# Minibinder design against an ABC-type transport auxiliary lipoprotein

The target was the ABC-type transport auxiliary lipoprotein component domain-containing protein from Rhodobacterales.

Target sequence: MKPIAALLIATALWGCAGDPARVVVAPETSTMTVRTTARSVEIKEVSLPAYAKEDKIALQNADGSVTSLEDSIWADEPERAMTNALVRNLTAITGRQIAASPWPLRGFPDAELSVRVEQMLVQAGAGLLLTGQYAVGFESGAGQIKPFSITVPVSATDQNGVAQAHDAAWRQLAERIAKDL

Starting binder: MSKNIFSKEELELMLEAVQAEEDAYDEYTKEQGDYSSESFEEYFYVSQQFISIKFKLMRMKNQ

Predicted starting complex, target first:
């Protein structure tokens, strides 16, 4: 009996994994309205920690280890997706000209927003944790840095529940940021 | 108000150079993976300098 047949069977089984589901950060936006001093805001691409900027969706297990949601990937690069979530939400909240870098209009925006995420994790049996800092710099030279810590419930540890939780967390972050624009 | 000594073309090139350096700085700090508040405060201080420079150059260009 040749061992080649056993090897081919093993490799065939390994190669039969299906395509992962593609997870989209949902388009539902904030209904909050905030007046802002800045009439235009450029959003630098959001900075995510290494485990969160991969195409796989990070989960934290009860033992503290970080793994990935099975059979699922982000539909877009997560840093771009979360930047776009901020653009959509801040536009809806402020009614101002909000755009991701590079700035698409003539001249410069009144303000620049930077967001650096420390943690973005779905925690088993709890929720999505979103922590970090944001900074707003104005053309006047004024500005501020604020930390954030947001926890939102995850209805189910599946593609839809995870997507909804990320959407809610980034909407809440946009609502906080809008008050400082 | 004093006249600026640079042409519009020179100011455009200066703005492009400052923007390129700011973009490189943003990428550099992102790639370092240091998420401490001290690191972010330093990043913000430098970022404000880039914002100030670009604003001054744009104002000169529009004179």
């Amino acid at each position: 009996m040749k061992p080649i047949a056993a090897l081919l069977i093993a490799t065939a089984l390994w190669g039969c994994a299906g395509d992962p589901a593609r997870v989209v950060v949902a388009p539902e936006t904030s209904t909050m309205t905030v007046r802002t001093t800045a009439r235009s805001v450029e959003i630098k691409e959001v900075s995510l920690p290494a485990y969160a900027k991969e195409d796989k969706i990070a989960l934290q297990n009860a033992d503290g280890s970080v793994t990935s949601l099975e059979d699922s990937i982000w539909a877009d690069e997560p840093e771009r997706a979360m930047t776009n979530a901020l653009v959509r939400n801040l536009t809806a909240i402020t009614g101002r000209q909000i755009a991701a870098s590079p700035w698409p209009l003539r001249g410069f925006p009144d303000a620049e927003l930077s967001v650096r995420v420390e943690q973005m994790l779905v925690q088993a049996g709890a929720g999505l944790l979103l922590t970090g800092q944001y900074a707003v710099g104005f053309e006047s030279g004024a500005g501020q840095i604020k930390p954030f810590s947001i926890t939102v419930p995850v209805s189910a540890t599946d593609q839809n529940g995870v997507a909804q939780a990320h959407d809610a967390a980034w909407r809440q972050l946009a609502e906080r940021i809008a008050k400082d624009l | 108000m004093s006249k600026n000594i640079f042409s519009k073309e020179e100011l455009e090139l200066m703005l492009e150079a400052v923007q390129a350096e700011e973009d490189a700085y943003d990428e550099y700090t992102k790639e370092q993976g240091d998420y401490s508040s001290e690191s972010f405060e330093e990043y913000f201080y430098v970022s404000q300098q880039f914002i100030s420079i670009k604003f001054k150059l744009m104002r000169m260009k529009n004179q």

All structures and binding changes described here were computed, not measured.

## 1. Y35N, K54R

Y35N in the binder's loop and K54R in its second helix were predicted to strengthen binding greatly. Tyr35 had rested on the target's Pro49 and Arg116 and hydrogen-bonded to its Leu48 backbone. Asn35 instead bonded to target Ser47 and the Val117 backbone, suggesting that a small polar group suited this spot. Arg54 retained lysine's salt bridge with target Glu112. Both substitutions were carried forward, their separate contributions unknown.

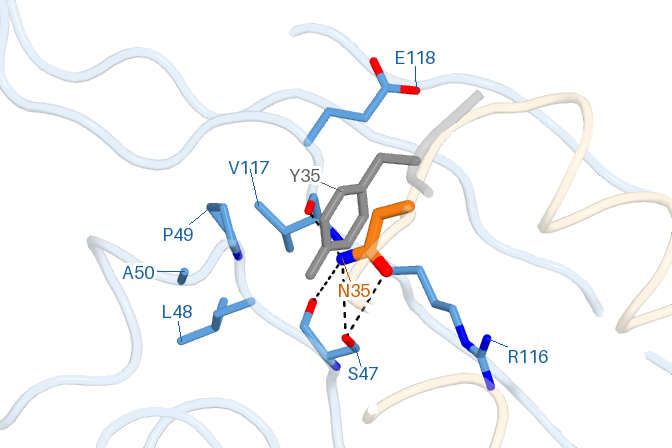
Y35N near target Ser47, Arg116 and Val117, with the old side chain gray, the new one orange and target residues blue. Each close-up shows one of several predicted models, with close polar atoms joined by dashes; only those that persist from model to model count as bonds in the text.

## 2. T29Y

T29Y, in the first helix, plainly strengthened predicted binding. Threonine's hydrogen bond to target Arg116 gave way to a ring lying against target Ser47, and the binder's Asp26 switched its salt bridge from Arg116 to Lys44. The added packing may have helped. This became the best design so far.

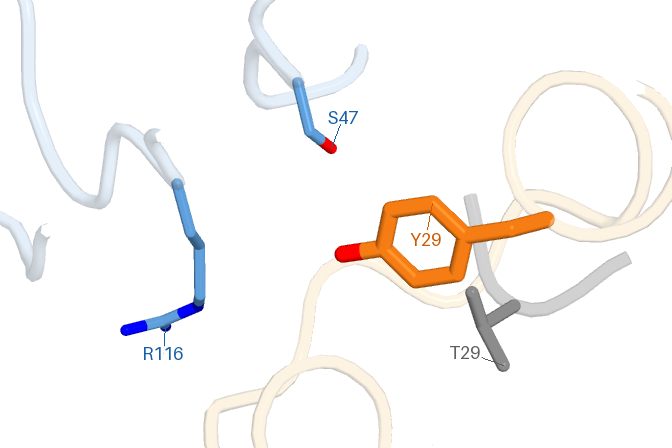
T29Y with target Ser47 and Arg116.

## 3. Y29R, K30R

Two arginines in the first helix, Y29R and K30R, were predicted to weaken binding and were dropped. Arg30 reproduced lysine's salt bridge with target Glu45, but Arg29 found no lasting partner to replace tyrosine's contact with Ser47, making it the likelier cause.

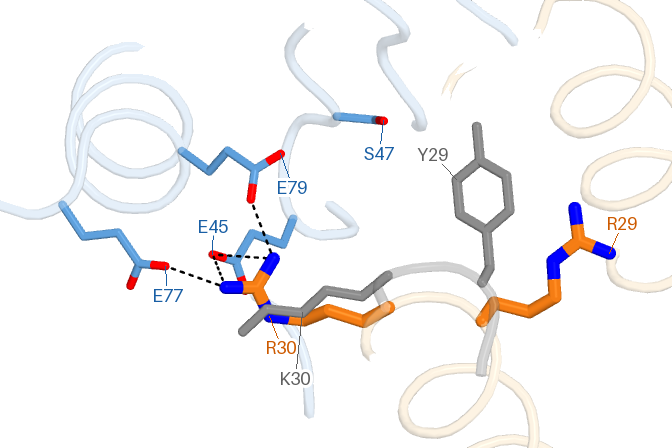
Y29R and K30R near target Glu45 and Ser47.

## 4. G33Y, N35F, F40Y

With G33Y and N35F in the loop and F40Y in the second helix, predicted binding weakened sharply, and the variant was discarded. It could not be placed reliably on the target. Possible causes included crowding in the loop, loss of asparagine's hydrogen bond to target Ser47, and an added hydroxyl where the binder's Phe40 had lain against a target sheet.

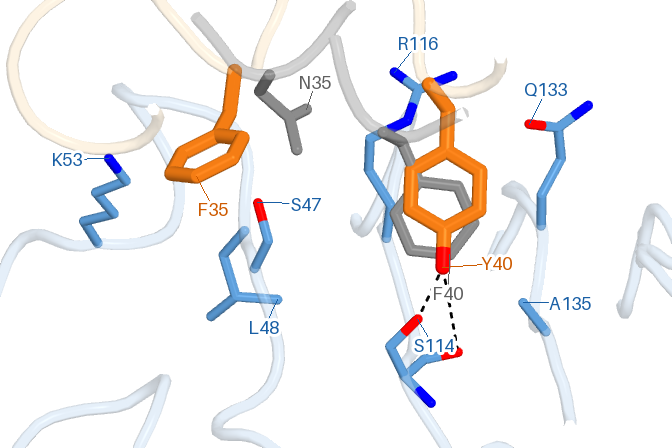
N35F and F40Y near target Ser47, Arg116 and Ala135.

## 5. S37V, R54G, M58I

S37V, R54G and M58I, all in the second helix, left predicted binding essentially unchanged and were not kept. Val37 traded a hydrogen bond to target Gln133 for packing on Arg116, while Ile58 lay against target Gly107 rather than Phe108. Gly54 gave up the salt bridge to target Glu112, which was therefore either dispensable or compensated for.

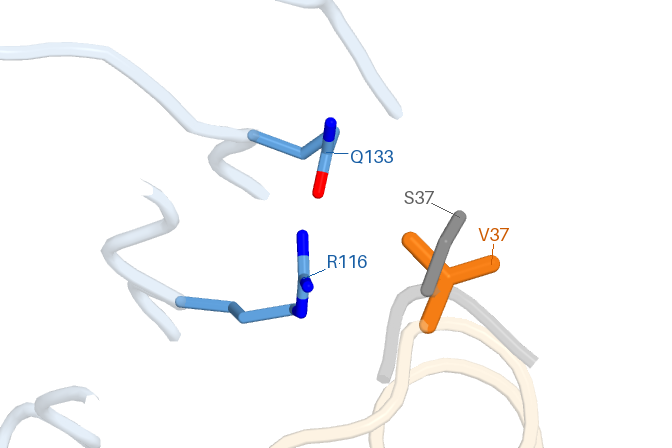
S37V with target Arg116 and Gln133.

## 6. Q19K, D26T, R54Q

The model predicted weaker binding for Q19K and D26T in the first helix with R54Q in the second. Lys19 formed salt bridges with target Glu42 and Glu112, but sat near the like-charged Lys44. Meanwhile, the binder's positions 22 and 26 lost their bridges to Lys44, and position 54 its bridge to Glu112. The losses apparently outweighed the gains, and the set was dropped.

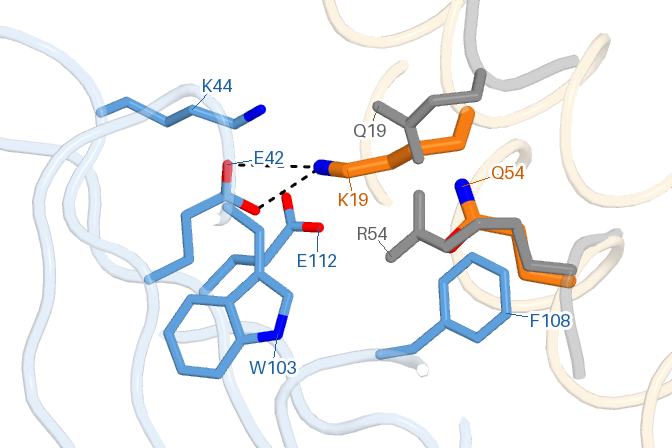
Q19K and R54Q near target Glu42, Lys44, Phe108 and Glu112.

## 7. E22V, S37T, F55Y

E22V in the first helix, with S37T and F55Y in the second, was predicted to weaken binding severely and went no further. Tyr55 extended its packing from target Glu139 to Ser140, but Val22 and Thr37 lost their polar links to target Lys44 and Gln133. The binder's Asn35 also lost its hydrogen bonds, so the damage may have spread into the loop.

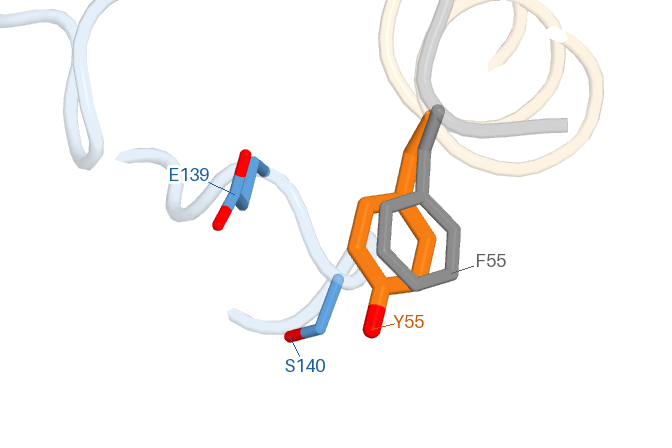
F55Y with target Glu139 and Ser140.

## 8. E22D, R54E

Predicted binding weakened with E22D and R54E, one in each helix, and neither was retained. The shorter Asp22 scarcely reached target Lys44, glutamate's former salt-bridge partner. Glu54 still lay on target Phe108, but its negative charge could not pair with Glu112.

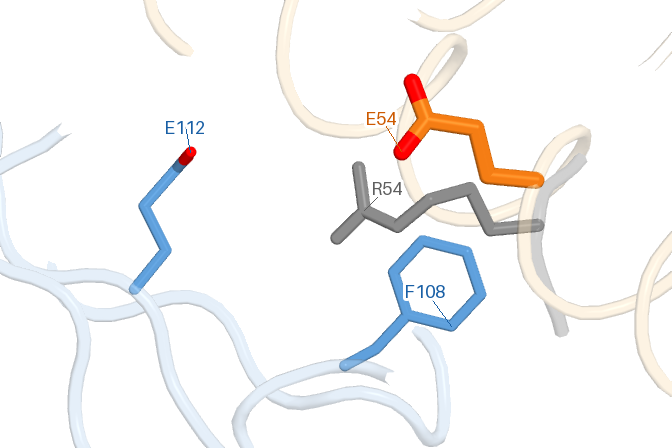
R54E with target Phe108 and Glu112.

## 9. N35Y, I51R

Restoring the loop tyrosine with N35Y, alongside I51R in the second helix, greatly weakened predicted binding. Tyr35 hydrogen-bonded to target Lys53 in place of Ser47. Arg51 left isoleucine's site by target Gly137 and Glu139 and bonded to the backbone of Pro109, Asp110 and Phe138. These new bonds may not have repaid the cost of confining a charged side chain. The pair was discarded.

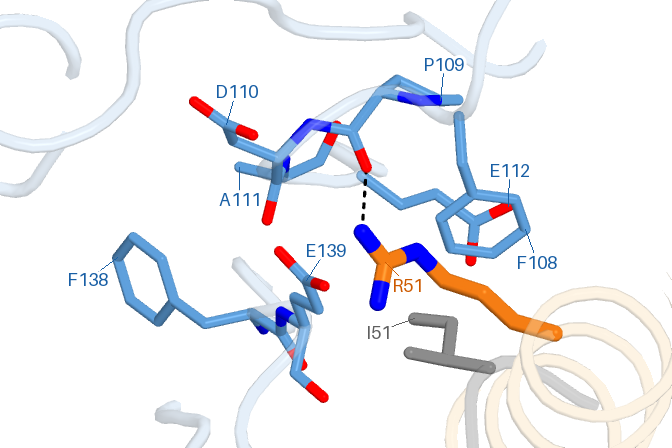
I51R near target Pro109, Asp110, Glu112 and Phe138.

## 10. F55H

F55H, late in the second helix, made no appreciable difference to predicted binding and was not adopted. Histidine rested on target Glu139 as phenylalanine had, suggesting that this contact did not need a hydrophobic ring.

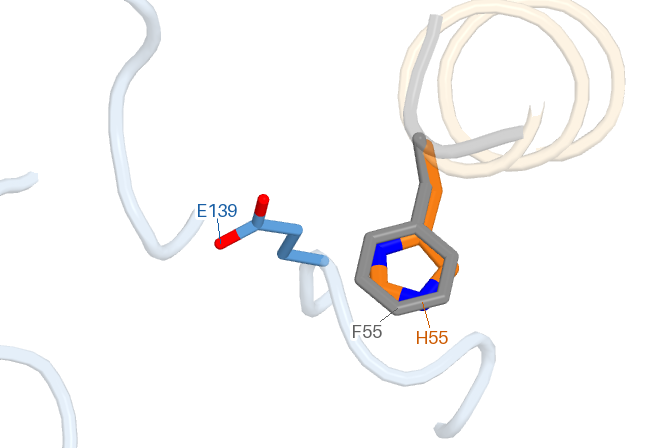
F55H with target Glu139.

## 11. F40R, E41Q, Q48F

The second-helix substitutions F40R, E41Q and Q48F were predicted to weaken binding drastically and were dropped. No dependable complex emerged. F40R was a plausible culprit, since it replaced a broadly packed ring with a positive charge beside target Arg116, but it was not tested alone.

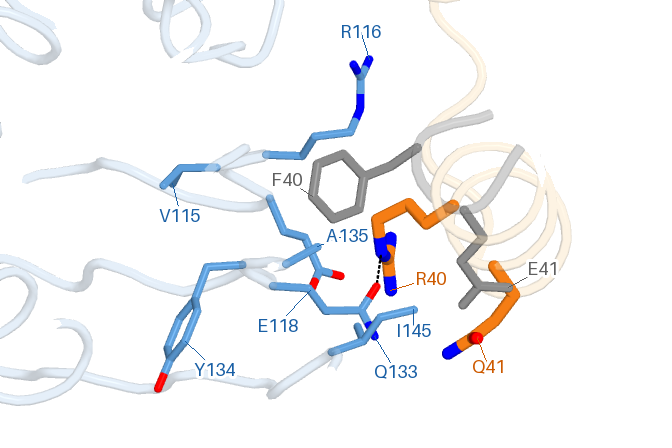
F40R and E41Q near target Arg116, Gln133 and Ile145.

## 12. I51V

Shortening a second-helix side chain with I51V left predicted binding about level, and isoleucine stayed. Valine still touched target Glu112 and Glu139. It no longer reached target Gly137, but the binder's Gln48 picked up that contact, perhaps compensating.

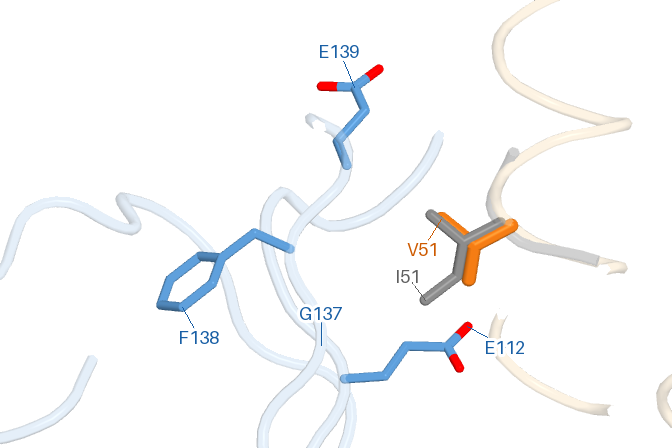
I51V with target Glu112, Gly137 and Glu139.

## 13. E22K, I51V, M58Q

E22K in the first helix, with I51V and M58Q in the second, was predicted to strengthen binding plainly, giving a new best design so far. Glu22 had paired with target Lys44 while sitting near the like-charged Glu112. Lys22 reversed this, pairing with Glu112 and sitting near Lys44. Val51 rested on target Glu139, and Gln58 largely withdrew from target Phe108, which the binder's Gln19 now met. Because I51V alone had been neutral, the charge reversal was a plausible contributor, though it could not be separated from M58Q.

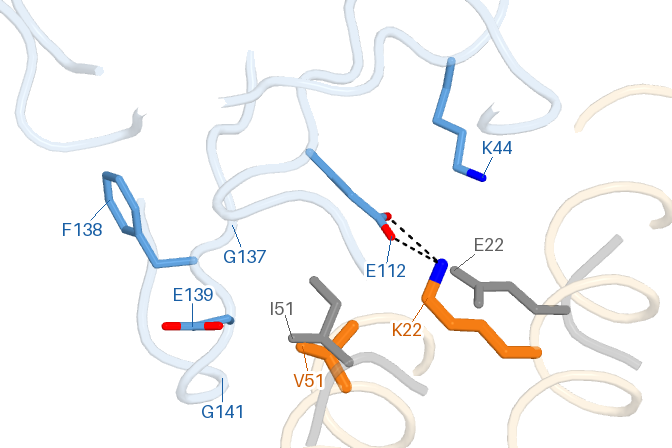
E22K and I51V near target Lys44, Glu112 and Glu139.

## 14. K22T, F40N, F44H

K22T in the first helix, plus F40N and F44H in the second, weakened predicted binding and was not pursued. Thr22 lost the salt bridge to target Glu112, and the binder shifted. Asn40 and His44 made hydrogen bonds around target Ser114, Arg116 and Gln133, but His44 left phenylalanine's site over Val136, Gly137 and Gly143. Polar contacts seemed a poor exchange for broad hydrophobic packing.

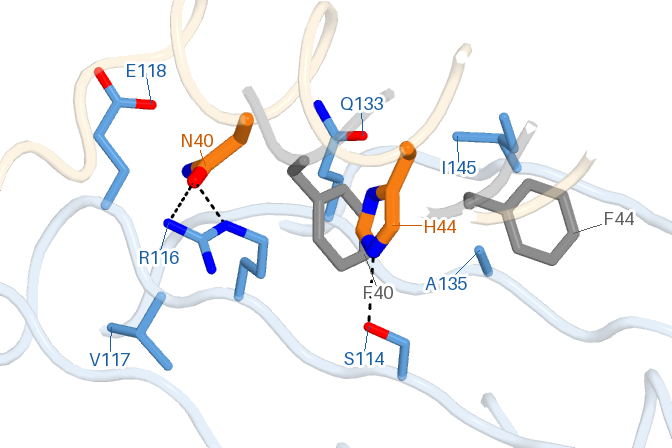
F40N and F44H near target Ser114, Arg116, Gln133 and Ala135.

## 15. E41W, R54Y

For E41W and R54Y in the second helix, the prediction was much weaker binding, so both were dropped. Glu41 had contacted target Gln133 and Ile145. Trp41 instead covered Arg116, Gln133 and Ala135, encroaching on the site of the binder's Phe40, which lost some packing as the binder moved. Tyr54 stayed against target Phe108, making tryptophan's bulk the likelier problem.

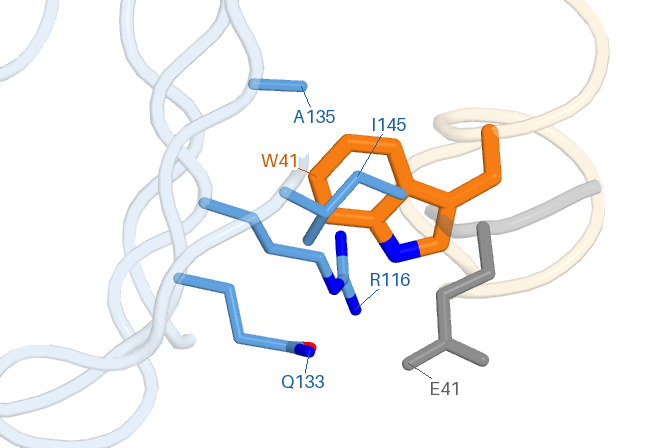
E41W with target Arg116, Gln133, Ala135 and Ile145.

## 16. Y43F, F55E

Predicted binding held steady with Y43F and F55E in the second helix, and neither was kept. The binder's position 43 only grazed target Ser114 with either ring. Glu55 still lay against target Glu139 despite their shared charge, again suggesting a tolerant position.

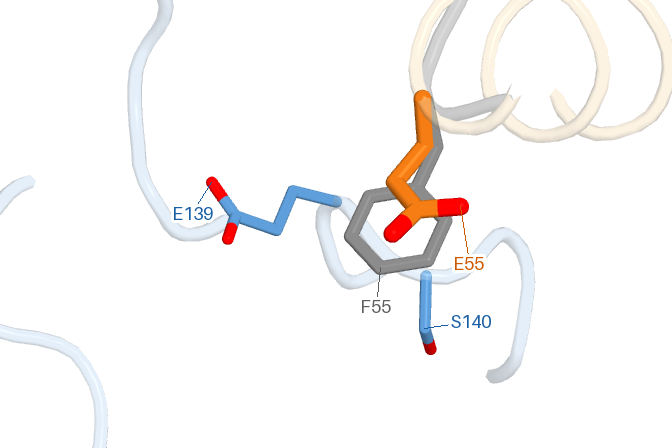
F55E with target Glu139 and Ser140.

## 17. F40N, F44I, V51D

F40N, F44I and V51D, along the second helix, were predicted to weaken binding profoundly and were discarded. The binder had no trustworthy placement. Removing both rings probably cost much of the packing on the target's sheet, and Asp51 may have been repelled by target Glu139.

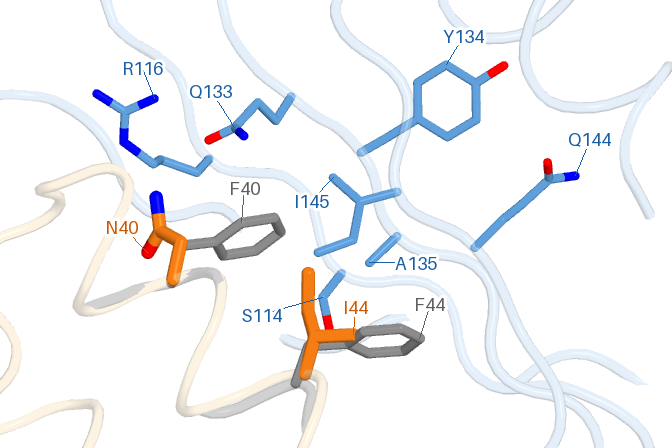
F40N and F44I overlaid on the earlier design's pose, near target Arg116, Ala135 and Ile145.

## 18. D26Q

D26Q, in the first helix, neither strengthened nor weakened predicted binding noticeably and was not adopted. Aspartate had paired with target Lys44 while lying near the like-charged Glu112. Neutral glutamine hydrogen-bonded to both, so losing an attraction and a repulsion may have balanced out.

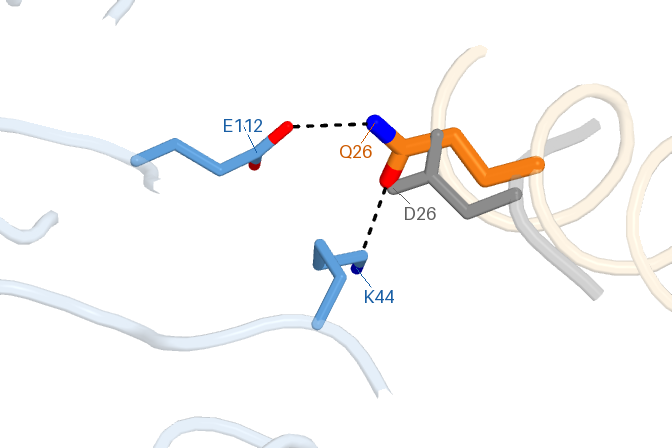
D26Q with target Lys44 and Glu112.

## The final design and what the predictions favored

The best design overall came from step 13. It carried E22K, T29Y, Y35N, I51V, K54R and M58Q, and was predicted to bind far more strongly than the starting binder.

Final binder: MSKNIFSKEELELMLEAVQAEKDAYDEYYKEQGDNSSESFEEYFYVSQQFVSIRFKLQRMKNQ

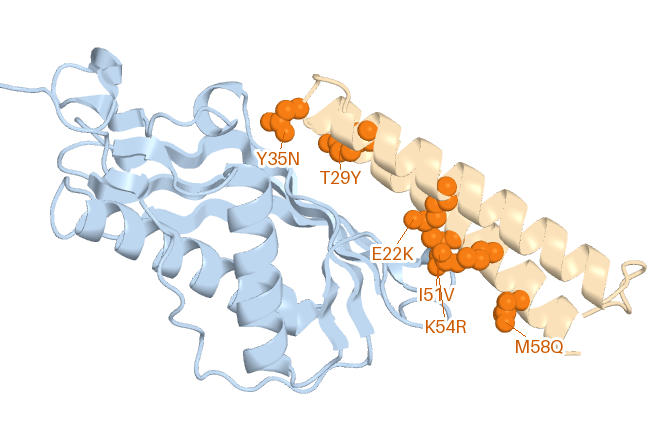
The final complex, with the target pale blue, the binder pale orange and side chains that differ from the start as orange spheres.

The predictions favored a hydrophobic anchor on the target's sheet: binder Phe40 over Ser114 to Arg116 and Gln133 to Ala135, and binder Phe44 over Ala135 to Gly137 and Gly143 to Ile145. Every variant replacing either ring had weaker predicted binding, although all carried other substitutions too.

Around that anchor, the favored binder had a small polar Asn35 bonding to target Ser47, Lys22 paired with target Glu112, and aspartate or glutamine at position 26 facing target Lys44. Isoleucine or valine suited position 51, while position 55 was permissive. Tyrosine was favored over threonine at position 29, though its Ser47 contact did not persist in the final design.

The predictions argued against aromatic residues at binder position 35, tryptophan at 41 and charged residues at 51, each judged only in combination. New hydrogen bonds or salt bridges were no guarantee of stronger predicted binding when existing contacts were lost.